Designing a nanobody against a PqqD family peptide modification chaperone

The target is a PqqD family peptide modification chaperone from an Actinomycetes bacterium: MVIWSRAGNVLWRSVPGYLVLATDGGTPSEVFGSGSEVWELLQHPVETEALVTALAEAYSTTVELVRPAVERLLEQLLAGGYVEQTG

We start from this nanobody, numbered sequentially along its chain: QVQLQESGGGLVQAGSSLRLACAATGSISSLYAMGWYRQAPGKQRGMVAIILSDGSTLYADSVKGRFTISRDNAKNTVYLQMNSLKPEDTATYYCHAVRSRGGLLGDDGDAYWGQGTQVTVSS

Predicted structure:
């Protein structure tokens, strides 16, 4: 069980379908599509499976189709310093 | 395809102002964001300012209060007003634009870069 949350001191802006994230002094990361919704869900600590389930339900699709993309996004956000994980 | 053309760079004294412009042409109807990045020799390219399609803006901490990004939608041009310039603002400034591809979890959009315009601030 892995729990994800937003890191501190992250600047961000979003419109539907686009999210930009930055830490001090770093190159910002751009996230397209439903990635902005993942960020929205991360405003509170959340398990990976809860994220995957919420997106699958929101888009009337299966967790199997959503999971790899969500996991890849979370790894990218972690590498950029935008999220933290526990568990 | 989107083409970006920067202008307005130059050599100025510390404390001076400059205004950069970036005109976008091509398939521009779906641009989600435009902005400015800069790169000094030996450093990574860093964000300066971004303006999103809803008009919201994001600035690097080092330029807040001194730089203002704006957009003229009729001309498809973004501007960077650079006030109170310092020697550490010396860099090549690149225009950046992002077009959406859409999709459920489209983690790729199309990103475009200009050729860069030099800003040099002498003490």
């Amino acid at each position: 069980m892995v729990i994800w949350s937003r890191a501190g001191n992250v600047l961000w802006r979003s419109v539907p379908g686009y999210l930009v994230l930055a830490t001090d002094g770093g190159t910002p990361s751009e996230v397209f599509g439903s990635g902005s919704e993942v960020w929205e869900l991360l405003q509170h600590p959340v398990e990976t499976e809860a994220l995957v389930t919420a997106l699958a339900e929101a888009y009337s699709t299966t967790v199997e189709l959503v999971r790899p993309a969500v996991e890849r996004l979370l790894e990218q956000l972690l590498a950029g310093g935008y999220v933290e994980q526990t568990g | 395809q989107v083409q970006l053309q920067e202008s307005g760079g130059g050599l100025v004294q510390a404390g001076s102002s400059l205004r950069l412009a970036c005109a976008a042409t091509g398939s521009i109807s779906s641009l989600y964001a435009m902005g400015w990045y800069r790169q000094a020799p030996g450093k990574q390219r860093g964000m300066v300012a971004i303006i999103l399609s809803d008009g919201s803006t994001l600035y690097a901490d080092s330029v807040k209060g001194r730089f203002t990004i704006s957009r003229d939608n009729a001309k498809n041009t973004v501007y960077l007003q650079m006030n109170s310039l310092k020697p550490e603002d010396t860099a090549t400034y690149y225009c950046h634009a992002v077009r959406s591809r859409g999709g459920l979890l489209g983690d790729d959009g199309d990103a475009y870069w200009g050729q860069g315009t030099q800003v040099t601030v002498s003490s």

All structures and binding effects here are computed, and it would take experiments to confirm them.

1. We begin in CDR3 with L104F. The leucine rests against target Y59, and its backbone hydrogen-bonds to target S34. Predicted stability is essentially unchanged, so the starting design remains our incumbent, the best so far. The phenylalanine touches target S34, Y59 and V66 but lacks the hydrogen bonds, so added packing may simply offset lost polar contacts.

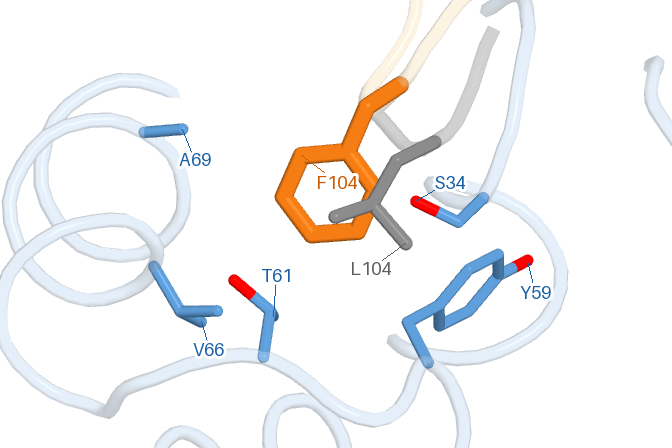
L104F near target S34, Y59 and V66, with the old side chain gray, the new one orange and target residues blue. Each close-up shows one of several predicted models, with close polar atoms joined by dashes; a bond that most other predictions lack is treated as absent in the text.

2. D107M replaces a CDR3 aspartate that only grazes target F32. This substitution is predicted to stabilize the complex, and we carry it forward. The methionine lies against S34 and A69 in the target's helices, while binder L105 leaves A69 and takes over target Y59 from binder L104. A flexible, nonpolar side chain probably suits this patch better than a carboxylate, which is costly to remove from water.

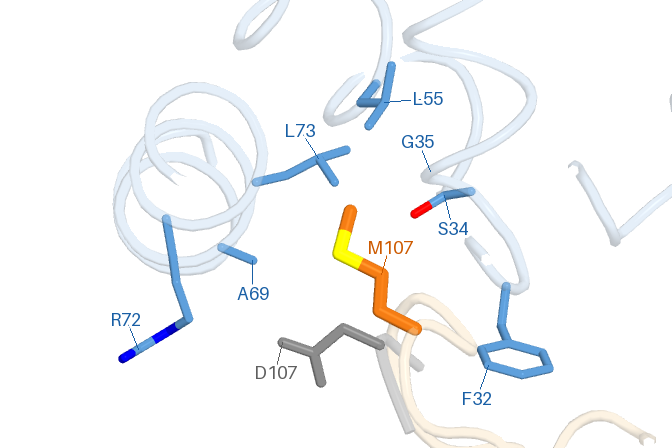
D107M with target F32, S34 and A69.

3. Now take G106R, at a CDR3 glycine whose backbone hydrogen-bonds to that of target G33. The prediction is a destabilized complex, and the incumbent stays. No reliable binding geometry emerges, so we have no contacts to explain the result, although a long, charged side chain may be hard to fit here.

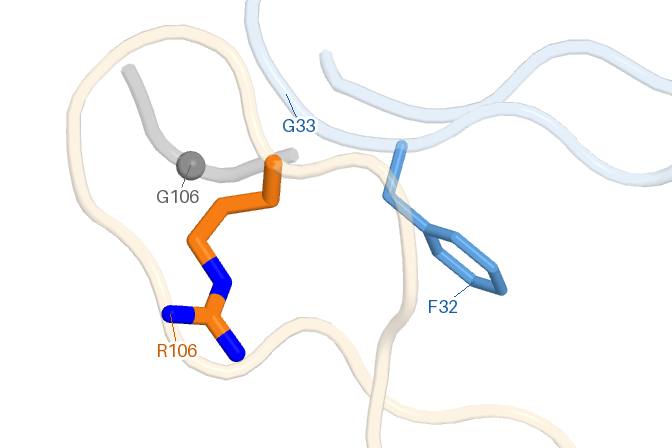
G106R beside target F32 and G33.

4. Y32K/L105F changes two loops. In CDR1, Y32 touches target G17 and Y18; in CDR3, L105 contacts target S34, Y59 and V66, with backbone hydrogen bonds to S34. Together the substitutions are predicted to stabilize the complex, and both enter the incumbent. The lysine keeps the Y18 contact and hydrogen-bonds to the backbone of target P16, while the phenylalanine settles against target S34, A69, V70 and L73. Either the new bond or aromatic packing on the helices could account for the gain.

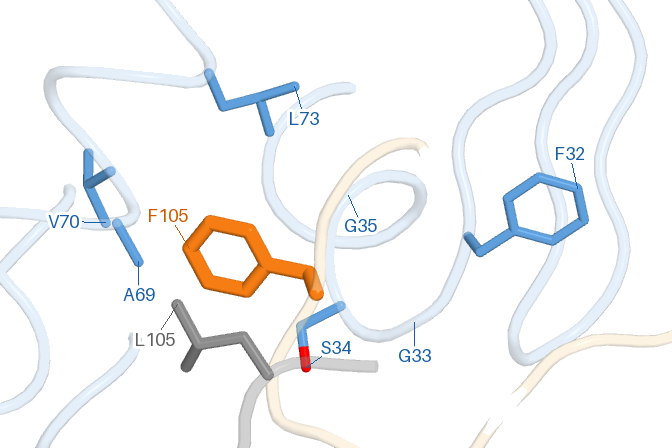
L105F near target S34, A69, V70 and L73, with the old binder overlaid on the new pose.

5. In D54H/G106M, the CDR2 aspartate starts against target V15, and the CDR3 glycine now shares a backbone hydrogen bond with target F32. We set this pair aside, since it is predicted to destabilize the complex. The histidine keeps V15 and bonds to the backbone of target S14. The methionine loses the glycine's bond and covers target S34, G35, A69, V70 and L73. It may compete with binder F105 for that surface, but we cannot separate the two substitutions.

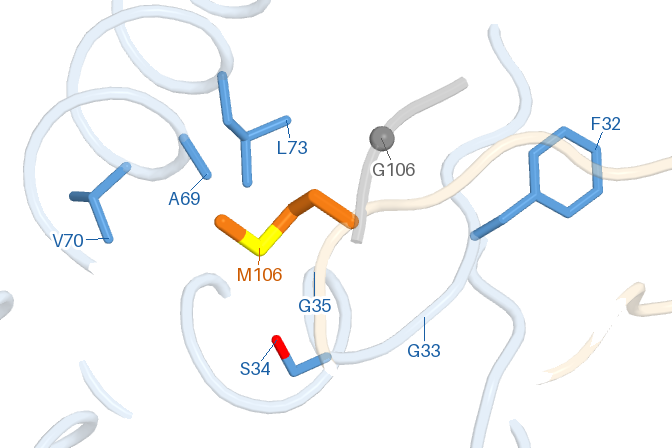
G106M among target F32, S34, A69, V70 and L73.

6. G109A adds a methyl group to a CDR3 glycine that scarcely reaches target F32. The predicted stabilization is large, and this variant becomes the incumbent. Alanine now packs against F32. In the binder's framework, Y37 trades its contact with target P28 for a hydrogen bond to target E30, and M47 gains target V20 and E30. The methyl plausibly fills a small gap and stiffens the loop, helping the wider interface settle.

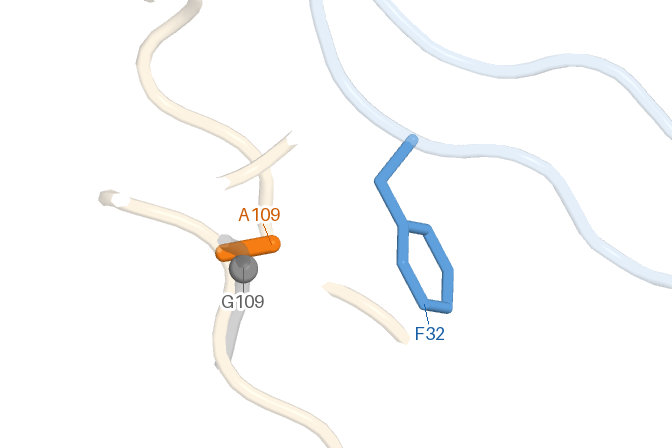
G109A and target F32, with the old binder overlaid on the new pose.

7. At the base of CDR3, H96L replaces a histidine that both touches and hydrogen-bonds to target E30. Leucine is predicted to destabilize the complex severely, so we keep histidine. The variant cannot be placed on the target with confidence. A reasonable inference is that the glutamate needs a polar partner, which a leucine side chain cannot supply.

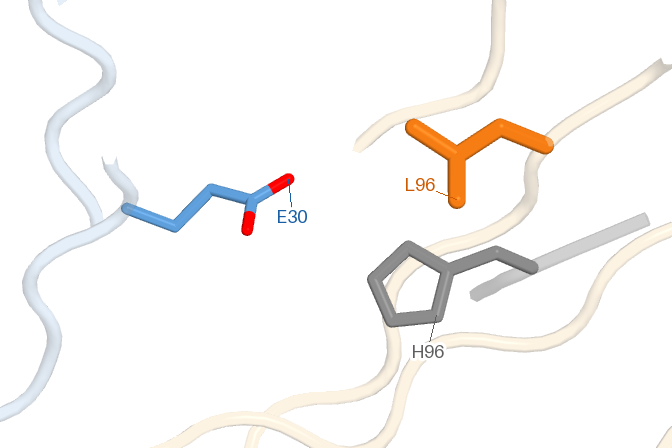
H96L beside target E30.

8. Consider V98P/S100I, both in CDR3. The valine sits against target Y18 and F32, and the serine hydrogen-bonds to the backbone of target G17. Strong destabilization is predicted, and neither substitution is kept. Proline still touches both rings and isoleucine reaches F32, but the serine's bond is gone. Despite new backbone bonds elsewhere in CDR3, the recently gained contacts of binder Y37 and M47 also disappear. Proline's rigid backbone, the lost serine hydroxyl, or both may reshape the loop unfavorably.

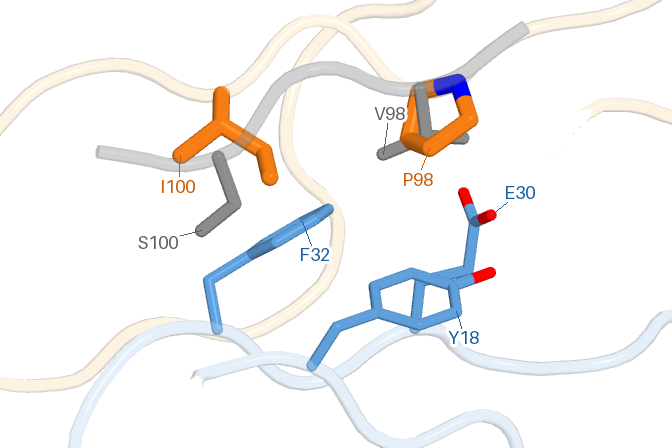
V98P/S100I near target Y18, E30 and F32, with the old binder overlaid on the new pose.

9. With L104N we return to the CDR3 leucine that leans on target Y59. Asparagine is predicted to stabilize the complex and joins the incumbent. It only brushes target S34 and Y59, so look at its neighbors: binder F105 now packs against Y59, and binder G106 takes over backbone hydrogen bonding to S34 from F105. Binder S100 loses its bond to target G17. The benefit seems indirect, with a polar residue content in solvent leaving Y59 to the phenylalanine.

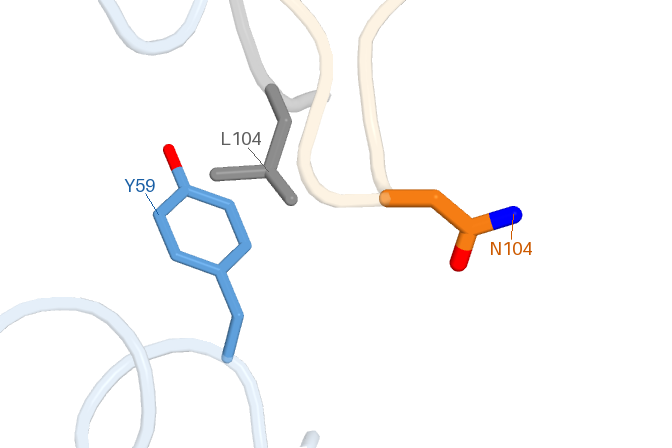
L104N and target Y59, with the old binder overlaid on the new pose.

10. L52I/L58M alters two CDR2 leucines. L52 covers target R13, S14, V15 and Y18, while L58 covers target L11, W12, R13, V20 and P28. The pair is predicted to destabilize the complex greatly, and the incumbent stands. The binder shifts: isoleucine retains only Y18, methionine moves onto the former L52 site, and binder K32 and Y37 lose their hydrogen bonds. Both replacements are hydrophobic, which suggests that shape matters on these strands, though neither can be blamed alone.

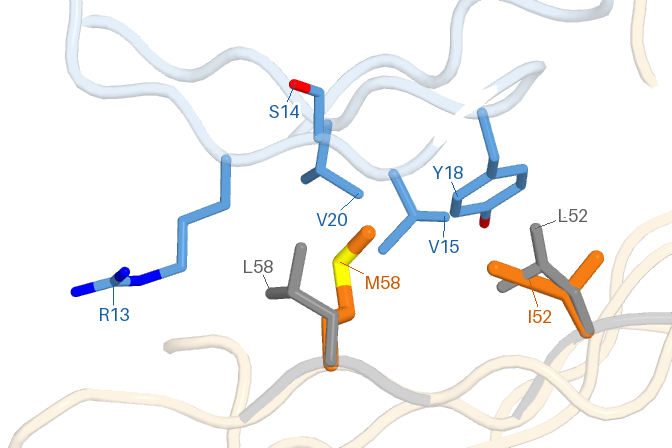
L52I/L58M near target R13, V15, Y18 and V20, with the old binder overlaid on the new pose.

11. D108Q removes the charge from a CDR3 residue in glancing contact with target F32 and G33. The complex is predicted to be about as stable as before, so the aspartate stays. Glutamine likewise just skims F32, and this side chain probably contributes little to the interface.

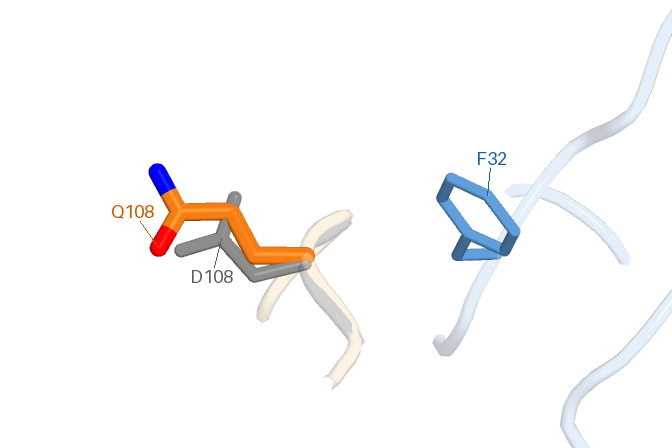
D108Q beside target F32.

12. H96R puts arginine in place of the CDR3 histidine that packs against and hydrogen-bonds to target E30. It is predicted to destabilize the complex and is not retained. Arginine does form a salt bridge with E30, but the packing is lost. Taken with the leucine variant, this suggests that the site favors a compact polar partner, and that opposite charge alone is insufficient.

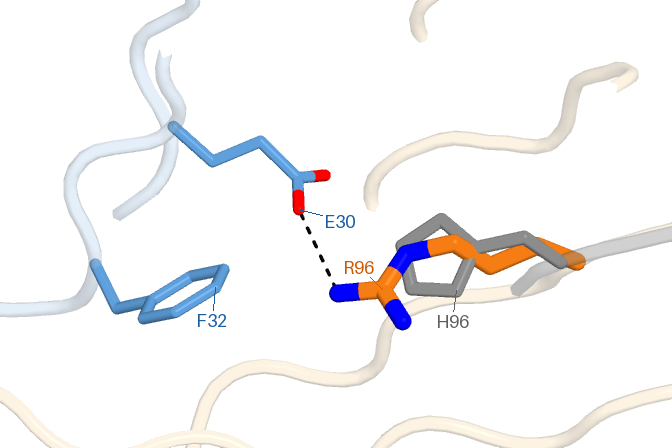
H96R with target E30 and F32.

13. Over in CDR2, S56K replaces a serine lying against target R13. Here the complex is predicted to be much less stable, and serine remains. The lysine leaves R13 and hardly reaches target P16, while binder L58 loses target W12. Extra length and a positive charge near the arginine are both plausible causes.

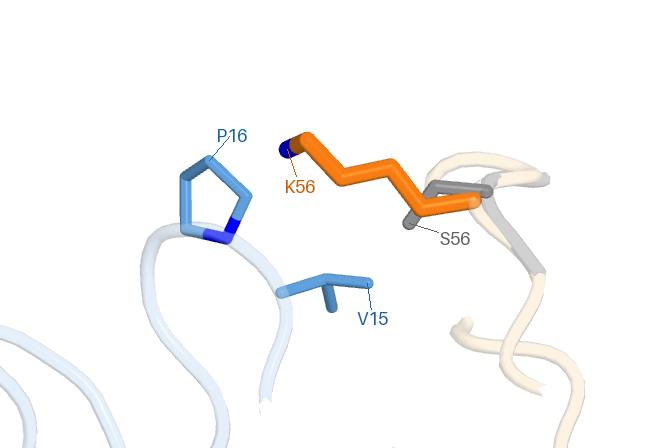
S56K near target V15 and P16, with the old binder overlaid on the new pose.

14. G106N revisits the CDR3 glycine, whose backbone now hydrogen-bonds to target S34. The predicted effect is neutral, leaving the incumbent in place. Asparagine preserves the same bonds. So glycine is apparently dispensable in this version of the loop, provided the replacement lets the backbone keep its partner.

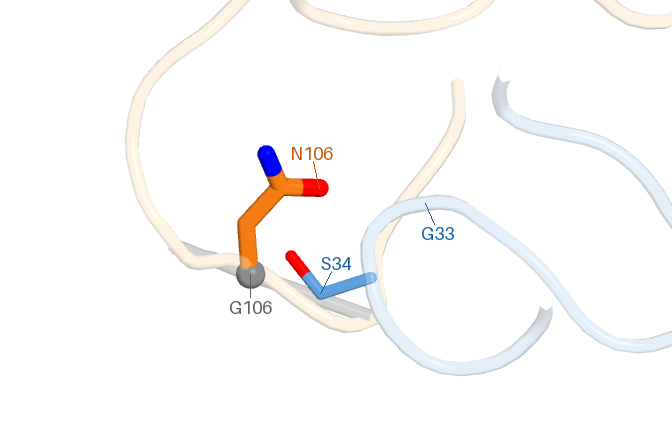
G106N beside target G33 and S34.

15. V98R changes the CDR3 valine that contacts target Y18 and F32. Arginine is predicted to destabilize the complex sharply, and we keep valine. There is no dependable structure to inspect, but a long, charged side chain probably fits poorly where a small nonpolar one meets two rings.

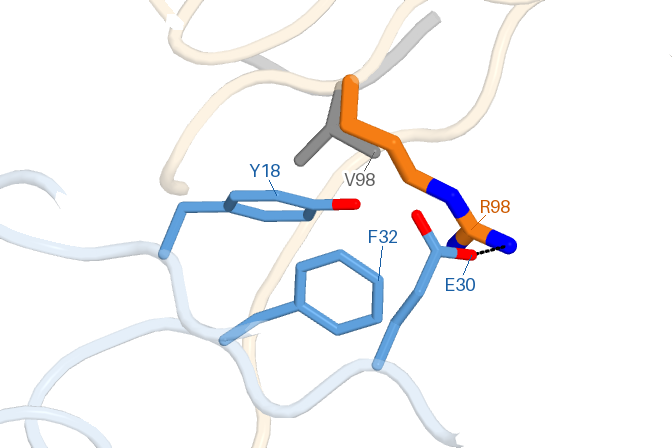
V98R with target Y18, E30 and F32.

16. D54E/F105L lengthens the CDR2 aspartate on target V15 and shrinks the CDR3 phenylalanine, which now spans target S34, L55, Y59, L65, V66 and A69. A large predicted destabilization leaves the incumbent unchanged. Glutamate still touches V15. Leucine makes backbone bonds to S34 but packs only against V66; binder G106 loses a bond to S34, and binder M107 loses target A69 and V70. Reduced coverage of the helices is the likelier cause, although D54E may contribute.

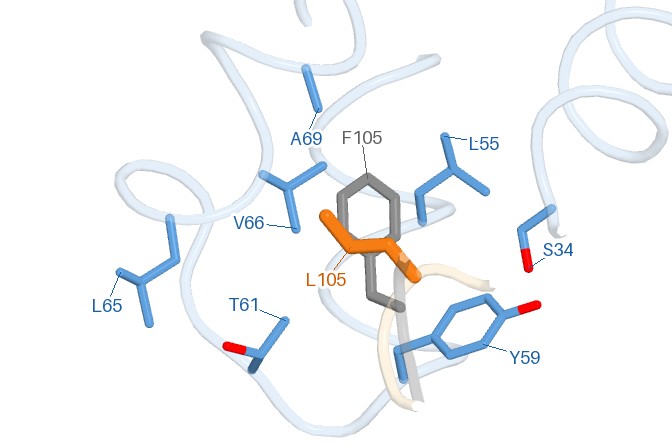
F105L among target S34, L55, Y59, L65, V66 and A69.

17. I50T introduces a hydroxyl at a CDR2 position touching target V20. Predicted stability holds roughly level, and isoleucine stays. Threonine maintains the V20 contact, though binder H96 loses its packing on target E30. Both side chains are beta-branched, which may be enough for this modest contact.

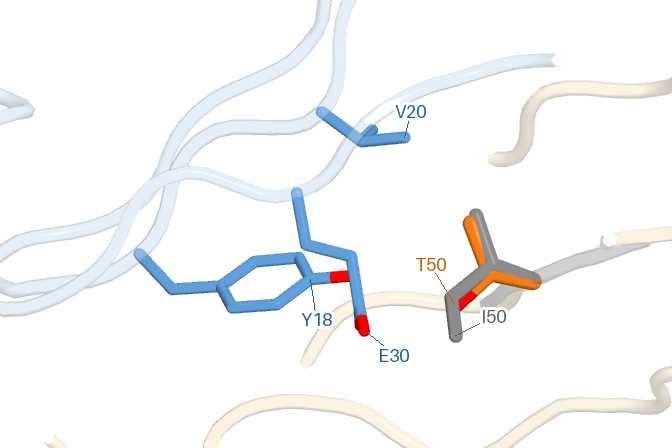
I50T with target Y18, V20 and E30.

18. K32Y restores the original CDR1 residue, replacing a lysine that touches target V15 and Y18 and hydrogen-bonds to the backbone of target P16. The reversal is predicted to destabilize the complex strongly, so lysine is retained. Tyrosine instead bonds to the backbones of target G17 and G33 and contacts G17 and target F32. The binder moves, its A33 losing target Y18 and its M47 losing target V20 and P28. This isolates the lysine's value in the incumbent, where it probably helps fix the binding orientation.

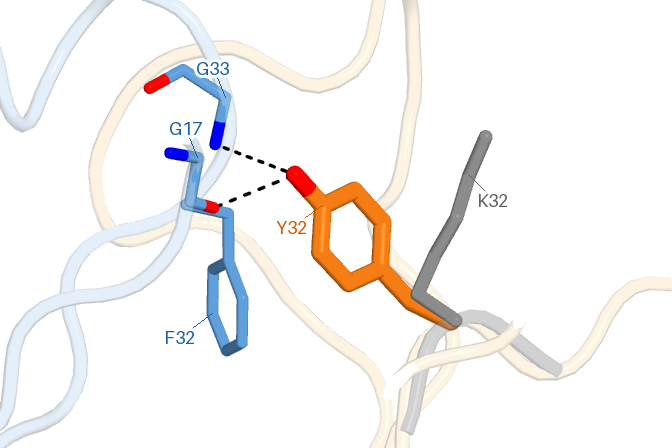
K32Y near target G17, F32 and G33, with the old binder overlaid on the new pose.

19. L58Y places an aromatic ring where the CDR2 leucine meets target L11, W12, R13, V20 and P28. This variant is predicted to destabilize the complex, and we leave it behind. Tyrosine gains target A22 but gives up W12 and R13. Binder S56 also loses R13, and binder I50 moves from V20 to target Y18. The larger ring seems to disturb how CDR2 sits along the strands.

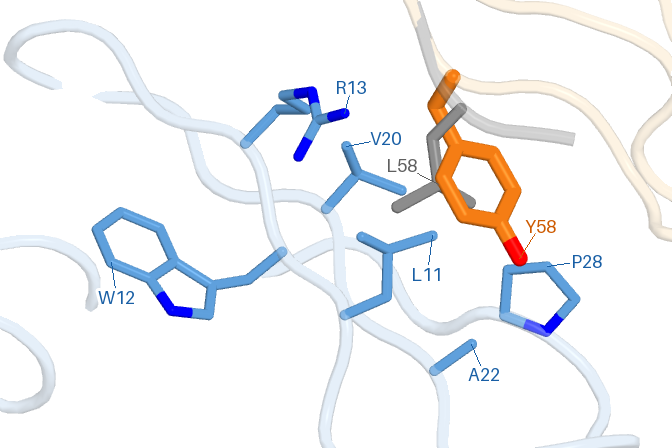
L58Y among target L11, W12, R13, V20, A22 and P28.

The best design overall carries Y32K/L104N/L105F/D107M/G109A. It is predicted to form a far more stable complex than the starting nanobody, with a confidently modelled interface: QVQLQESGGGLVQAGSSLRLACAATGSISSLKAMGWYRQAPGKQRGMVAIILSDGSTLYADSVKGRFTISRDNAKNTVYLQMNSLKPEDTATYYCHAVRSRGGNFGMDADAYWGQGTQVTVSS

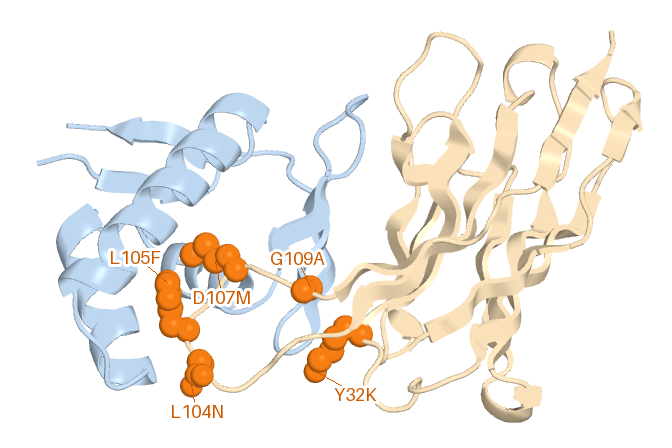
The whole final complex, with the target pale blue, the binder pale orange and side chains that differ from the start as orange spheres.

So what does this target want? On its helices, the predictions favor large hydrophobic side chains from CDR3: an aromatic F105 against target L55, Y59, L65 and V66, and a flexible M107 against target A69, V70 and L73. Beside them, they favor a polar asparagine at binder position 104 and a backbone at 106 that can bond to target S34. Small nonpolar residues suit the target's rings, with binder V98 on Y18 and F32 and binder A109 on F32.

Along the target's strands, the predictions favor binder leucines at 52 and 58 and a small serine at 56. Hydrogen bonds complete the interface, from binder K32 to the backbone of target P16, and from binder H96 and Y37 to target E30. Binder positions 50 and 108 tolerate the substitutions tried without predicted gain.

The predictions argue against long, positive side chains at binder positions 56, 96, 98 and 106, against leucine at 96, and against tyrosine at 32 or 58. Above all, they favor side chains that fit their own site while letting the rest of the binder stay seated.